# Nanobody variants against a Cytophagales histidine kinase

Target, a histidine kinase from Cytophagales: MELSALDFQQARIKQVLFKSRLRSVLYGVREADEAMFSRQGNALGQWLDTVVKPHYGHHPEVREIDRTLQQMLSTGRSLATQYQRGLIEEARQGLDQINQQADRLTTLFDQLSHRVAIGA

Starting nanobody (numbered sequentially, not by an antibody scheme): DVQLVESGGGLVQAGGSLRLSCAASGFLFKDSFLYWGRQAPGKGREWVSFISAKGGFKAYASSVKGRFTISRDNAKNTLYLQMNNLKPEDTALYYCAKIDEESGSLKESWGQGTQVTVSS

Folding the sequences together gives this model.
């Protein structure tokens, strides 16, 4: 399977969608769904595990993407837990860490995209 | 059936402004996540901006943050992109898209796009 520019654009959208859903949870617009914090239930996690790692797992960027994604999912789960325990403002302030992790993912996906485009 | 029709593009001098519109029909607009993307000739597609269904969450690509503003009017089924301080590198076909997530996959519908050309 070859990755295309469309695949990397969809990776950005999957990332942004996760942030939007997490914010909705922390503002009481929707209930947390444990699946959104698991790799199997998260669209970016599924794509990474089923497409990126099998075909591009030898690239060092993929290891860092994998680690950063897991950190972001774990952080998101922790923020949702804080919200449920009544630590509302602390949970919402934690979105700054989510943004930093998302920015890190963006940088890493851009690096991977350039590497794949040269080899494509 | 889903229809997304972009308008508002054109030729503009660097530093100028444009406001893009995306008229939507054939789906529950107020319940949909939407984004603007762009594609320059001979380049890959680039995500530009995302807005949640109620408009409470907005995100921007770093290349446009602070210059572009996404908004939506759910009463008019219309998505907007206000583009200020335009640069030649913003030259692209701009399209709007709606997102549906099904079983961890993203299903997207795109419009035909509206051309933005920024001259130096």
């Amino acid at each position: 399977m070859e990755l295309s520019a469309l695949d990397f654009q969809q990776a950005r959208i999957k990332q942004v969608l996760f942030k939007s859903r997490l914010r909705s949870v922390l503002y009481g617009v929707r209930e947390a769904d444990e699946a959104m914090f698991s790799r199997q239930g998260n669209a970016l996690g599924q794509w990474l595990d089923t497409v990126v790692k099998p075909h591009y797992g030898h690239h060092p960027e993929v290891r860092e993407i994998d680690r950063t994604l897991q950190q972001m999912l774990s952080t998101g789960r922790s923020l949702a837990t804080q919200y449920q325990r009544g630590l509302i403002e602390e949970a919402r302030q934690g979105l700054d860490q989510i943004n930093q992790q998302a920015d890190r993912l963006t940088t890493l996906f851009d690096q991977l995209s350039h590497r794949v485009a040269i080899g494509a | 059936d889903v229809q997304l029709v972009e308008s508002g593009g054109g030729l503009v001098q660097a530093g100028g402004s444009l406001r893009l519109s995306c008229a939507a029909s054939g789906f529950l607009f107020k319940d949909s996540f939407l984004y603007w993307g762009r594609q320059a000739p001979g380049k890959g597609r680039e995500w530009v901006s995302f807005i949640s269904a109620k408009g409470g969450f907005k995100a921007y690509a770093s290349s446009v943050k602070g210059r572009f503003t996404i908004s939506r009017d759910n009463a008019k089924n219309t998505l907007y992109l206000q583009m200020n301080n335009l640069k030649p590198e913003d030259t692209a076909l701009y399209y709007c898209a709606k997102i549906d997530e099904e079983s961890g996959s993203l299903k997207e519908s795109w419009g035909q796009g509206t051309q933005v050309t920024v001259s130096s």

All structures and binding outcomes described here were computed rather than measured.

## 1. E101D

With E101D, predicted binding was comparable to that of the starting design, which remained the current lead. The edit shortened an acidic CDR3 side chain, but neither design could be placed reliably on the target, leaving no contacts to interpret.

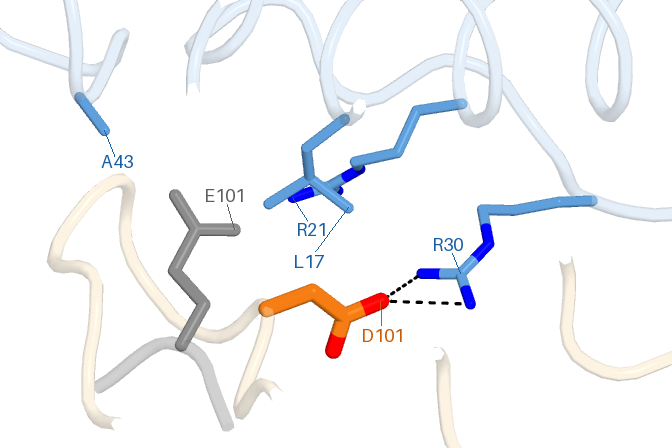
E101D with target Leu17, Arg21, Arg30 and Ala43, showing the old side chain in gray, the new in orange and target residues in blue. Each close-up shows one of several predicted models, with close polar atoms joined by dashes; only those that persist from model to model count as bonds in the text.

## 2. S52N and K54E

In silico, the S52N/K54E variant's affinity improved over the current lead. A credible pose emerged, with CDR2 Asn52 grazing target Ser20 and Ser24, and binder Glu54 grazing target Val29. These light contacts explained little, although the charge reversal may have suited the nearby target arginines. Both edits were carried forward.

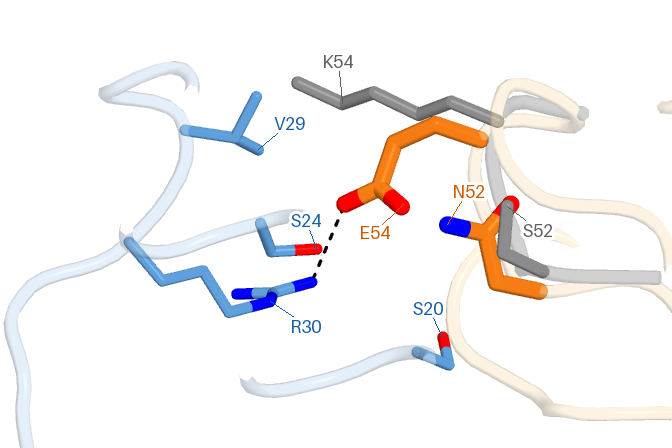
S52N and K54E with target Ser20, Ser24, Val29 and Arg30.

## 3. F33E

Carrying F33E, the nanobody was predicted to bind better than the current lead. In CDR1, Glu33 kept the phenylalanine's packing against target Leu17 and added salt bridges to target Arg21 and Arg30. Glutamate probably suited this site because its methylenes can rest on leucine while its carboxylate pairs with arginines. Binder Gly56 also gained a backbone hydrogen bond to target Arg23. The edit was retained.

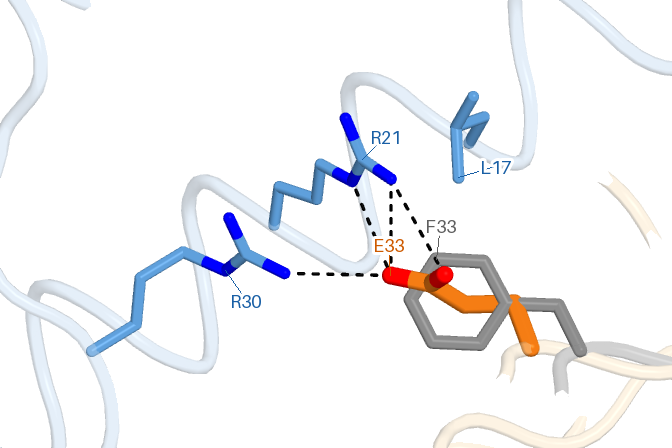
F33E with target Leu17, Arg21 and Arg30.

## 4. G56D, F57Q and L106E

The computed effect of G56D, F57Q and L106E on binding was detrimental, and they were dropped. In CDR2, Asp56 lost glycine's backbone bond to target Arg23. Binder Phe57 had lain against target Lys19, Ser20 and Arg23; glutamine kept the latter two contacts and hydrogen-bonded to target Ser24 and the Ser20 backbone. CDR3 Leu106 had packed against target Ile13 and Lys14, whereas glutamate only brushed the lysine. The new bonds apparently did not offset these losses.

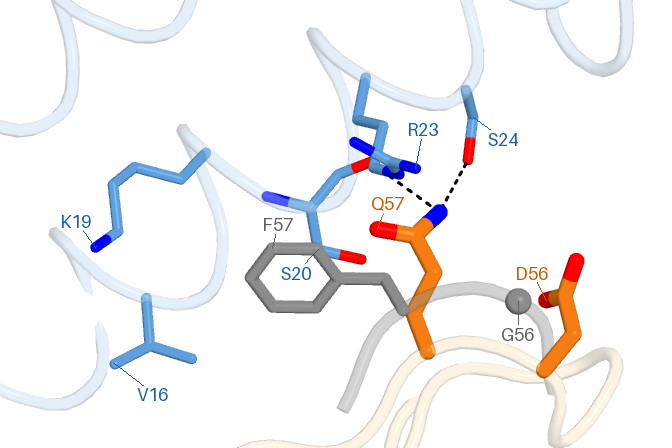
G56D and F57Q with target Val16, Lys19, Ser20, Arg23 and Ser24.

## 5. F57I, G104Q and L106K

With F57I, G104Q and L106K, binding was expected to be far poorer, and the current lead stood. No reliable pose remained. Removing the binder's Phe57 ring, enlarging its Gly104 beside target residues 40–43 and Gln46, or replacing its Leu106 with a positive charge near target Lys14 could each have contributed.

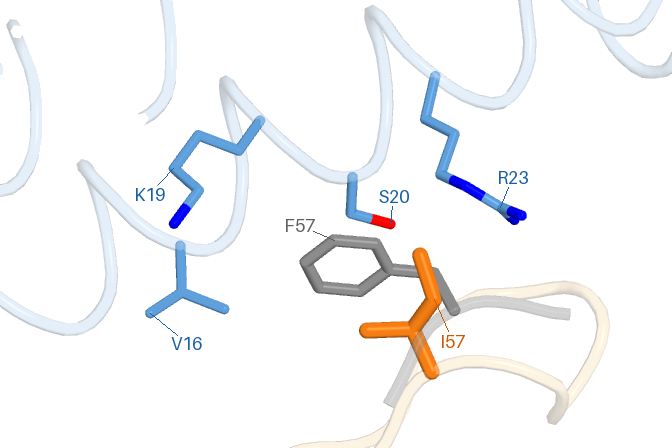
F57I with target Val16, Lys19, Ser20 and Arg23.

## 6. A59M

The A59M variant's modelled affinity declined relative to the current lead. CDR2 Ala59 had only grazed target Val16, whereas methionine packed against target Val16 and Lys19. The added contact did not explain the decline, though confining a long, flexible side chain may have carried a cost. Alanine was kept.

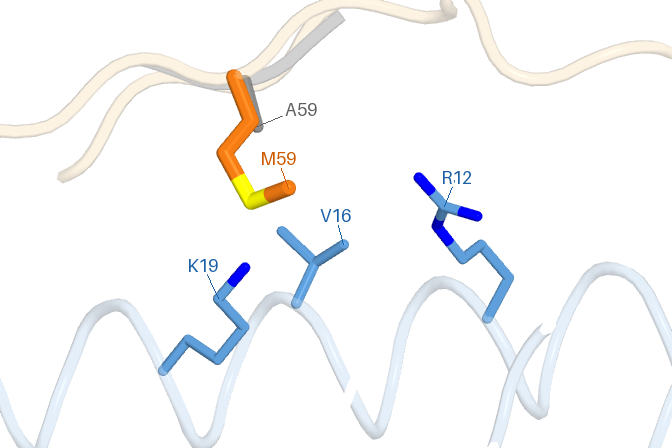
A59M with target Arg12, Val16 and Lys19.

## 7. I99L, E101H and G104R

Carrying I99L, E101H and G104R in CDR3, the nanobody was severely impaired in predicted binding, and the edits were discarded. Binder Leu99 preserved packing against target Ile13, and binder Arg104 merely brushed target Gln46. Binder Glu101 had packed against target Leu17 and Ala43, hydrogen-bonded to the latter's backbone and formed a salt bridge with target Arg21. Histidine only packed against and hydrogen-bonded to that arginine. Binder Glu33 also lost its bridge to target Arg30. A more positive loop plausibly suited this basic surface poorly.

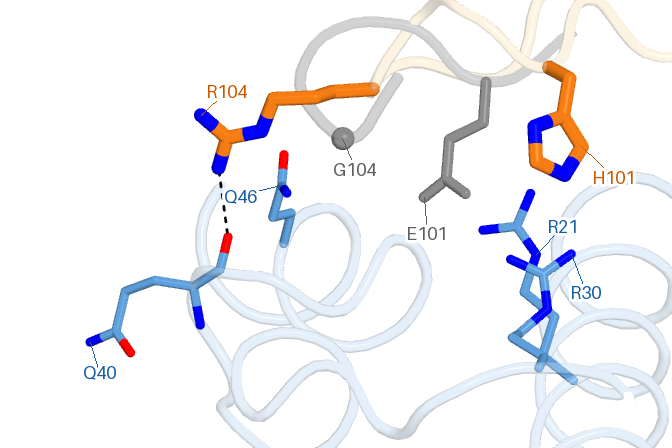
E101H and G104R with target Arg21, Arg30, Gln40 and Gln46, the old binder superimposed on the new pose.

## 8. E33Y and E101I

The predicted effect of E33Y and E101I on binding was unfavorable, and neither was kept. Both new side chains still lay against target Leu17, but the glutamates' salt bridges to target Arg21 and Arg30 disappeared, as did the contacts of binder position 101 with target Ala43. Packing alone seemed a poor substitute for charge pairing.

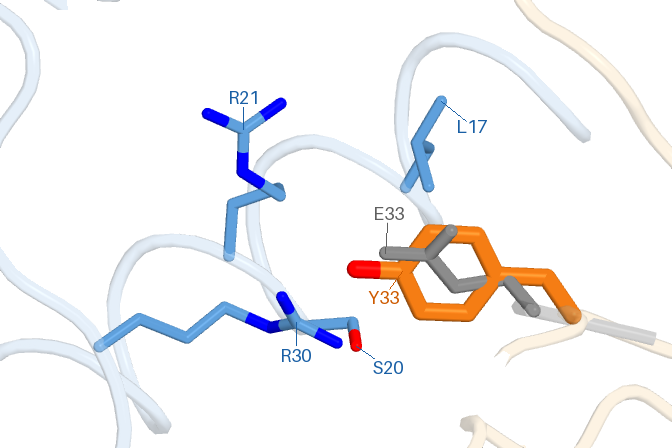
E33Y with target Leu17, Ser20, Arg21 and Arg30.

## 9. F57Q and L106I

With F57Q and L106I, binding was predicted to be poorer, leaving the current lead unchanged. Binder Gln57 contacted target Ser20 and Arg23 but lacked the ring's contact with Lys19. Binder Ile106 stayed against target Lys14 while exchanging Ile13 for Ala43. The binder also lost its Gly56 bond to target Arg23 and its Glu101 packing against target Leu17. The edits' contributions could not be separated.

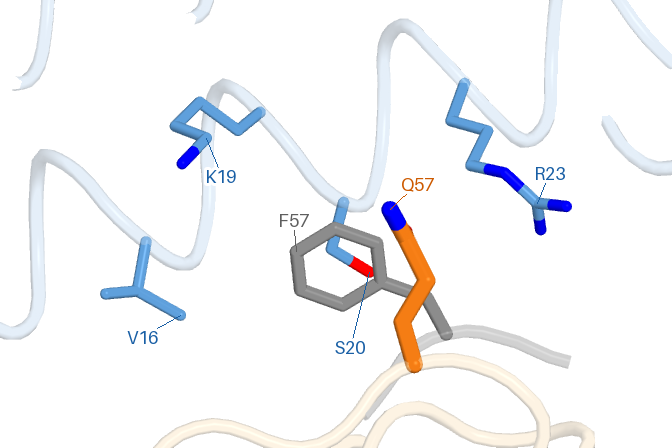
F57Q with target Val16, Lys19, Ser20 and Arg23.

## 10. F57S

In silico, the F57S variant's affinity fell far below that of the current lead. Where phenylalanine had covered target Lys19, Ser20 and Arg23, serine scarcely reached the last two, and binder Gly56 lost its backbone bond to the arginine. This single edit suggested that the ring both covered the helix and positioned CDR2, since lysine and arginine offer nonpolar stems despite their charged tips. Phenylalanine was kept.

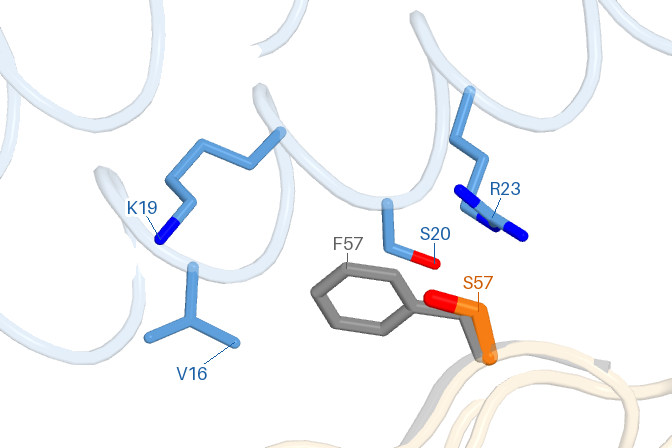
F57S with target Val16, Lys19, Ser20 and Arg23.

## 11. N52F, F57L and E101R

Carrying N52F, F57L and E101R, the nanobody was greatly impaired in modelled binding and was set aside. It had no dependable pose to explain the result. Possible causes included added bulk near target Ser20 and Ser24, loss of the binder's Phe57 ring, and repulsion between binder Arg101 and target Arg21.

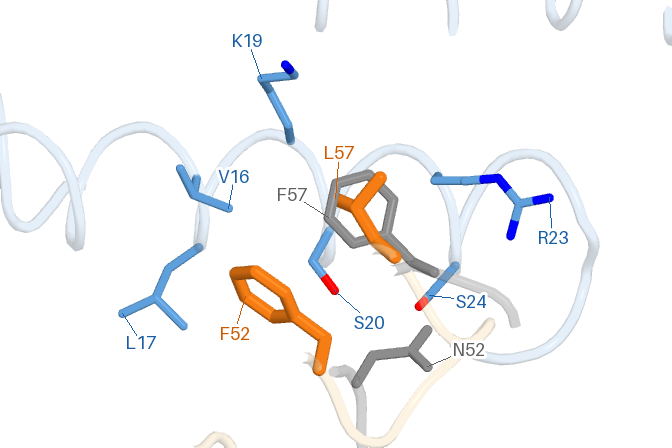
N52F and F57L with target Val16, Leu17, Lys19, Ser20, Arg23 and Ser24.

## 12. E54R and F57D

The computed effect of E54R and F57D on binding was detrimental, and both were dropped. In the current lead, Glu54 packed against target Val29 and hydrogen-bonded to target Ser24; arginine kept only the packing. Binder Asp57 traded the ring's packing for a salt bridge to target Arg23. That bridge apparently could not compensate, as the binder also lost its Gly56 backbone bond and the packing of its Phe50 and Glu101 against target Leu17.

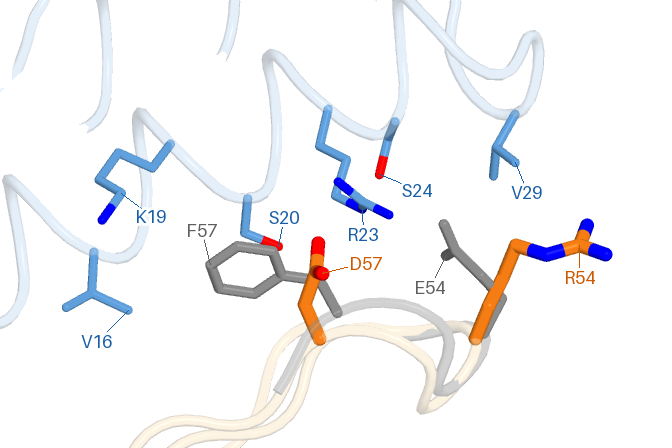
E54R and F57D with target Val16, Lys19, Ser20, Arg23, Ser24 and Val29.

## 13. Y35M and F57T

With Y35M and F57T, binding was expected to be weaker, and the current lead stood. CDR1 Met35 packed against target Ile13 as tyrosine had, but binder Thr57 only skimmed target Arg23, which lost its bond to binder Gly56. Against target Val16, binder Ala59 gained packing while binder Trp47 lost it. The missing phenylalanine was a plausible, though not isolated, cause.

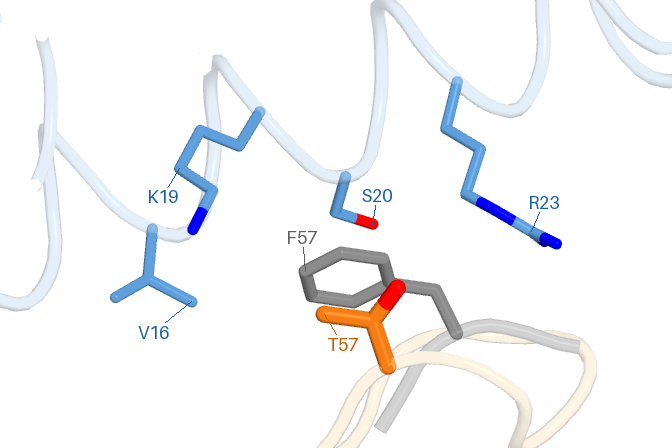
F57T with target Val16, Lys19, Ser20 and Arg23.

## 14. E33Y and F57T

The E33Y/F57T variant's computed affinity declined sharply relative to the current lead, and it was discarded. It could not be placed with confidence. Removing both the carboxylate that paired with target Arg21 and Arg30 and the ring that covered the target helix may have left too little to anchor it.

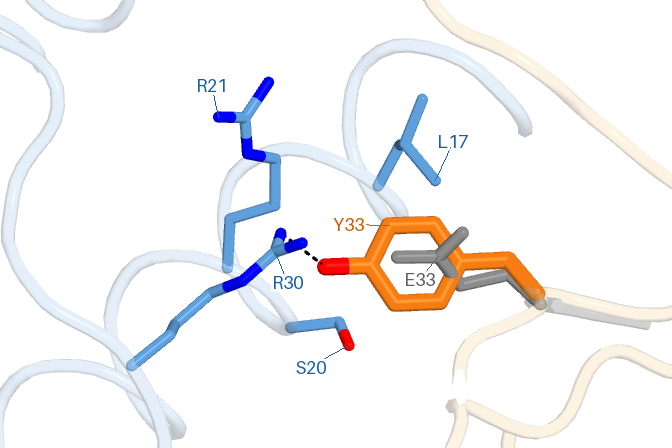
E33Y with target Leu17, Ser20, Arg21 and Arg30.

## 15. E33Y

Carrying E33Y alone, the nanobody was impaired in predicted binding, so glutamate was kept. Tyrosine still rested on target Leu17 but could not form salt bridges to target Arg21 and Arg30. This mirrored variant 3 and supported the value of negative charge here. The steeper decline of variant 14 suggested that F57T had added its own cost.

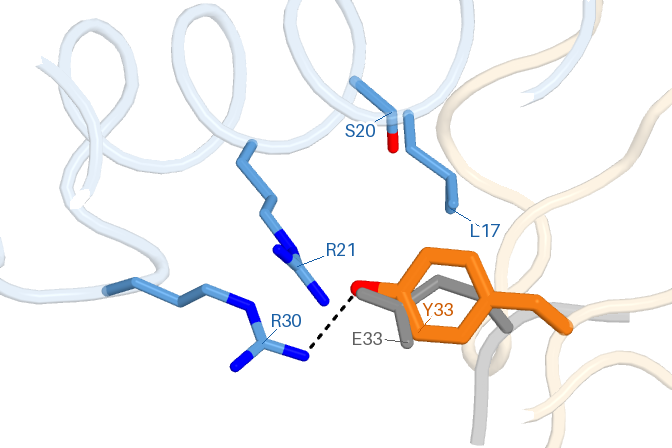
E33Y with target Leu17, Ser20, Arg21 and Arg30.

## 16. E33Y and E108Y

The modelled effect of E33Y and E108Y on binding was unfavorable, and neither was retained. Binder Tyr33 again lacked the salt bridges. CDR3 Tyr108 exchanged glutamate's hydrogen bond to target Gln10 for glancing contact with target Gln10 and Ile13. Packing also shifted: binder Ala59 and Leu106 gained target Val16 and Leu17, respectively, while binder Tyr35 and Glu101 lost target Ile13 and Leu17. Because E33Y alone was also unfavorable, the role of E108Y remained unclear.

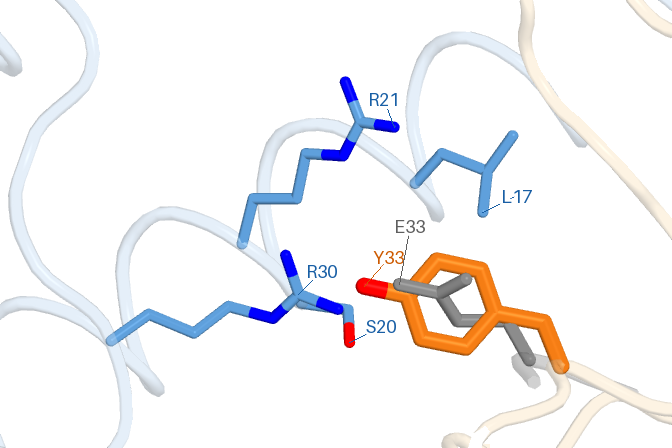
E33Y with target Leu17, Ser20, Arg21 and Arg30.

## 17. E54D, G55D and S105Q

With E54D, G55D and S105Q, binding was predicted to be better, and all three were carried forward. Binder Asp54 kept the hydrogen bond to target Ser24, packed against it instead of Val29, and added a salt bridge to target Arg30. Binder Asp55 paired with target Arg23, where glycine had made no lasting contact. CDR3 Gln105 hydrogen-bonded to target Gln46, which serine had scarcely reached.

Binder Asn52 also gained a hydrogen bond to target Ser20, while the binder lost its Gly56 bond to target Arg23 and its Glu101 bridge to target Arg21. The gains apparently outweighed the losses, but no single edit could be credited.

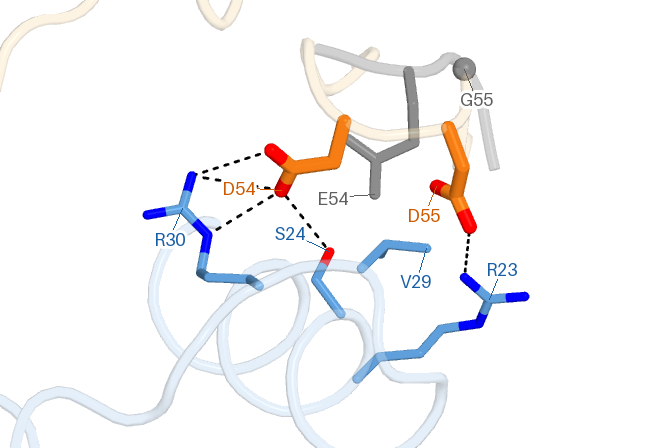
E54D and G55D with target Arg23, Ser24, Val29 and Arg30.

## Final design and target preferences

Variant 17 was the best overall, differing from the start by F33E, S52N, K54D, G55D and S105Q. Its predicted binding was far better than the starting design's, and its interface was modelled with moderate confidence.

Final sequence: DVQLVESGGGLVQAGGSLRLSCAASGFLFKDSELYWGRQAPGKGREWVSFINADDGFKAYASSVKGRFTISRDNAKNTLYLQMNNLKPEDTALYYCAKIDEESGQLKESWGQGTQVTVSS

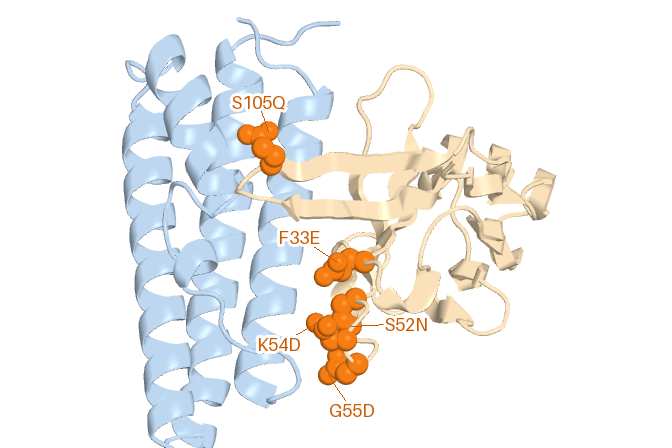
The final complex, with the target in pale blue, the binder in pale orange and side chains that differ from the start as orange spheres.

The predictions favored acidic side chains facing the target's arginines. The clearest case was binder Glu33, paired with target Arg21 and Arg30; binder Asp54 and Asp55 were supported only as part of a group. They also favored phenylalanine at binder position 57, against target Ser20 and Arg23. Every variant replacing it fared worse, although only serine was tested alone.

In the final model, binder Tyr35, Trp47, Phe50, Ile99 and Leu106 covered the target's nonpolar Ile13, Val16 and Leu17, suggesting a preference for aromatic or aliphatic groups there. Polar side chains supplied the surrounding hydrogen bonds: binder Tyr35 and Tyr95 to target Gln9, binder Asn52 to target Ser20, binder Glu101 to the target Ala43 backbone, and binder Gln105 to target Gln46.

On the binder, the predictions disfavored an aromatic residue at 33, loss of the ring at 57 and methionine at 59. Less certainly, since these edits came only in combination, they disfavored positive charge at 54, 101 or 104 and either charge at 106.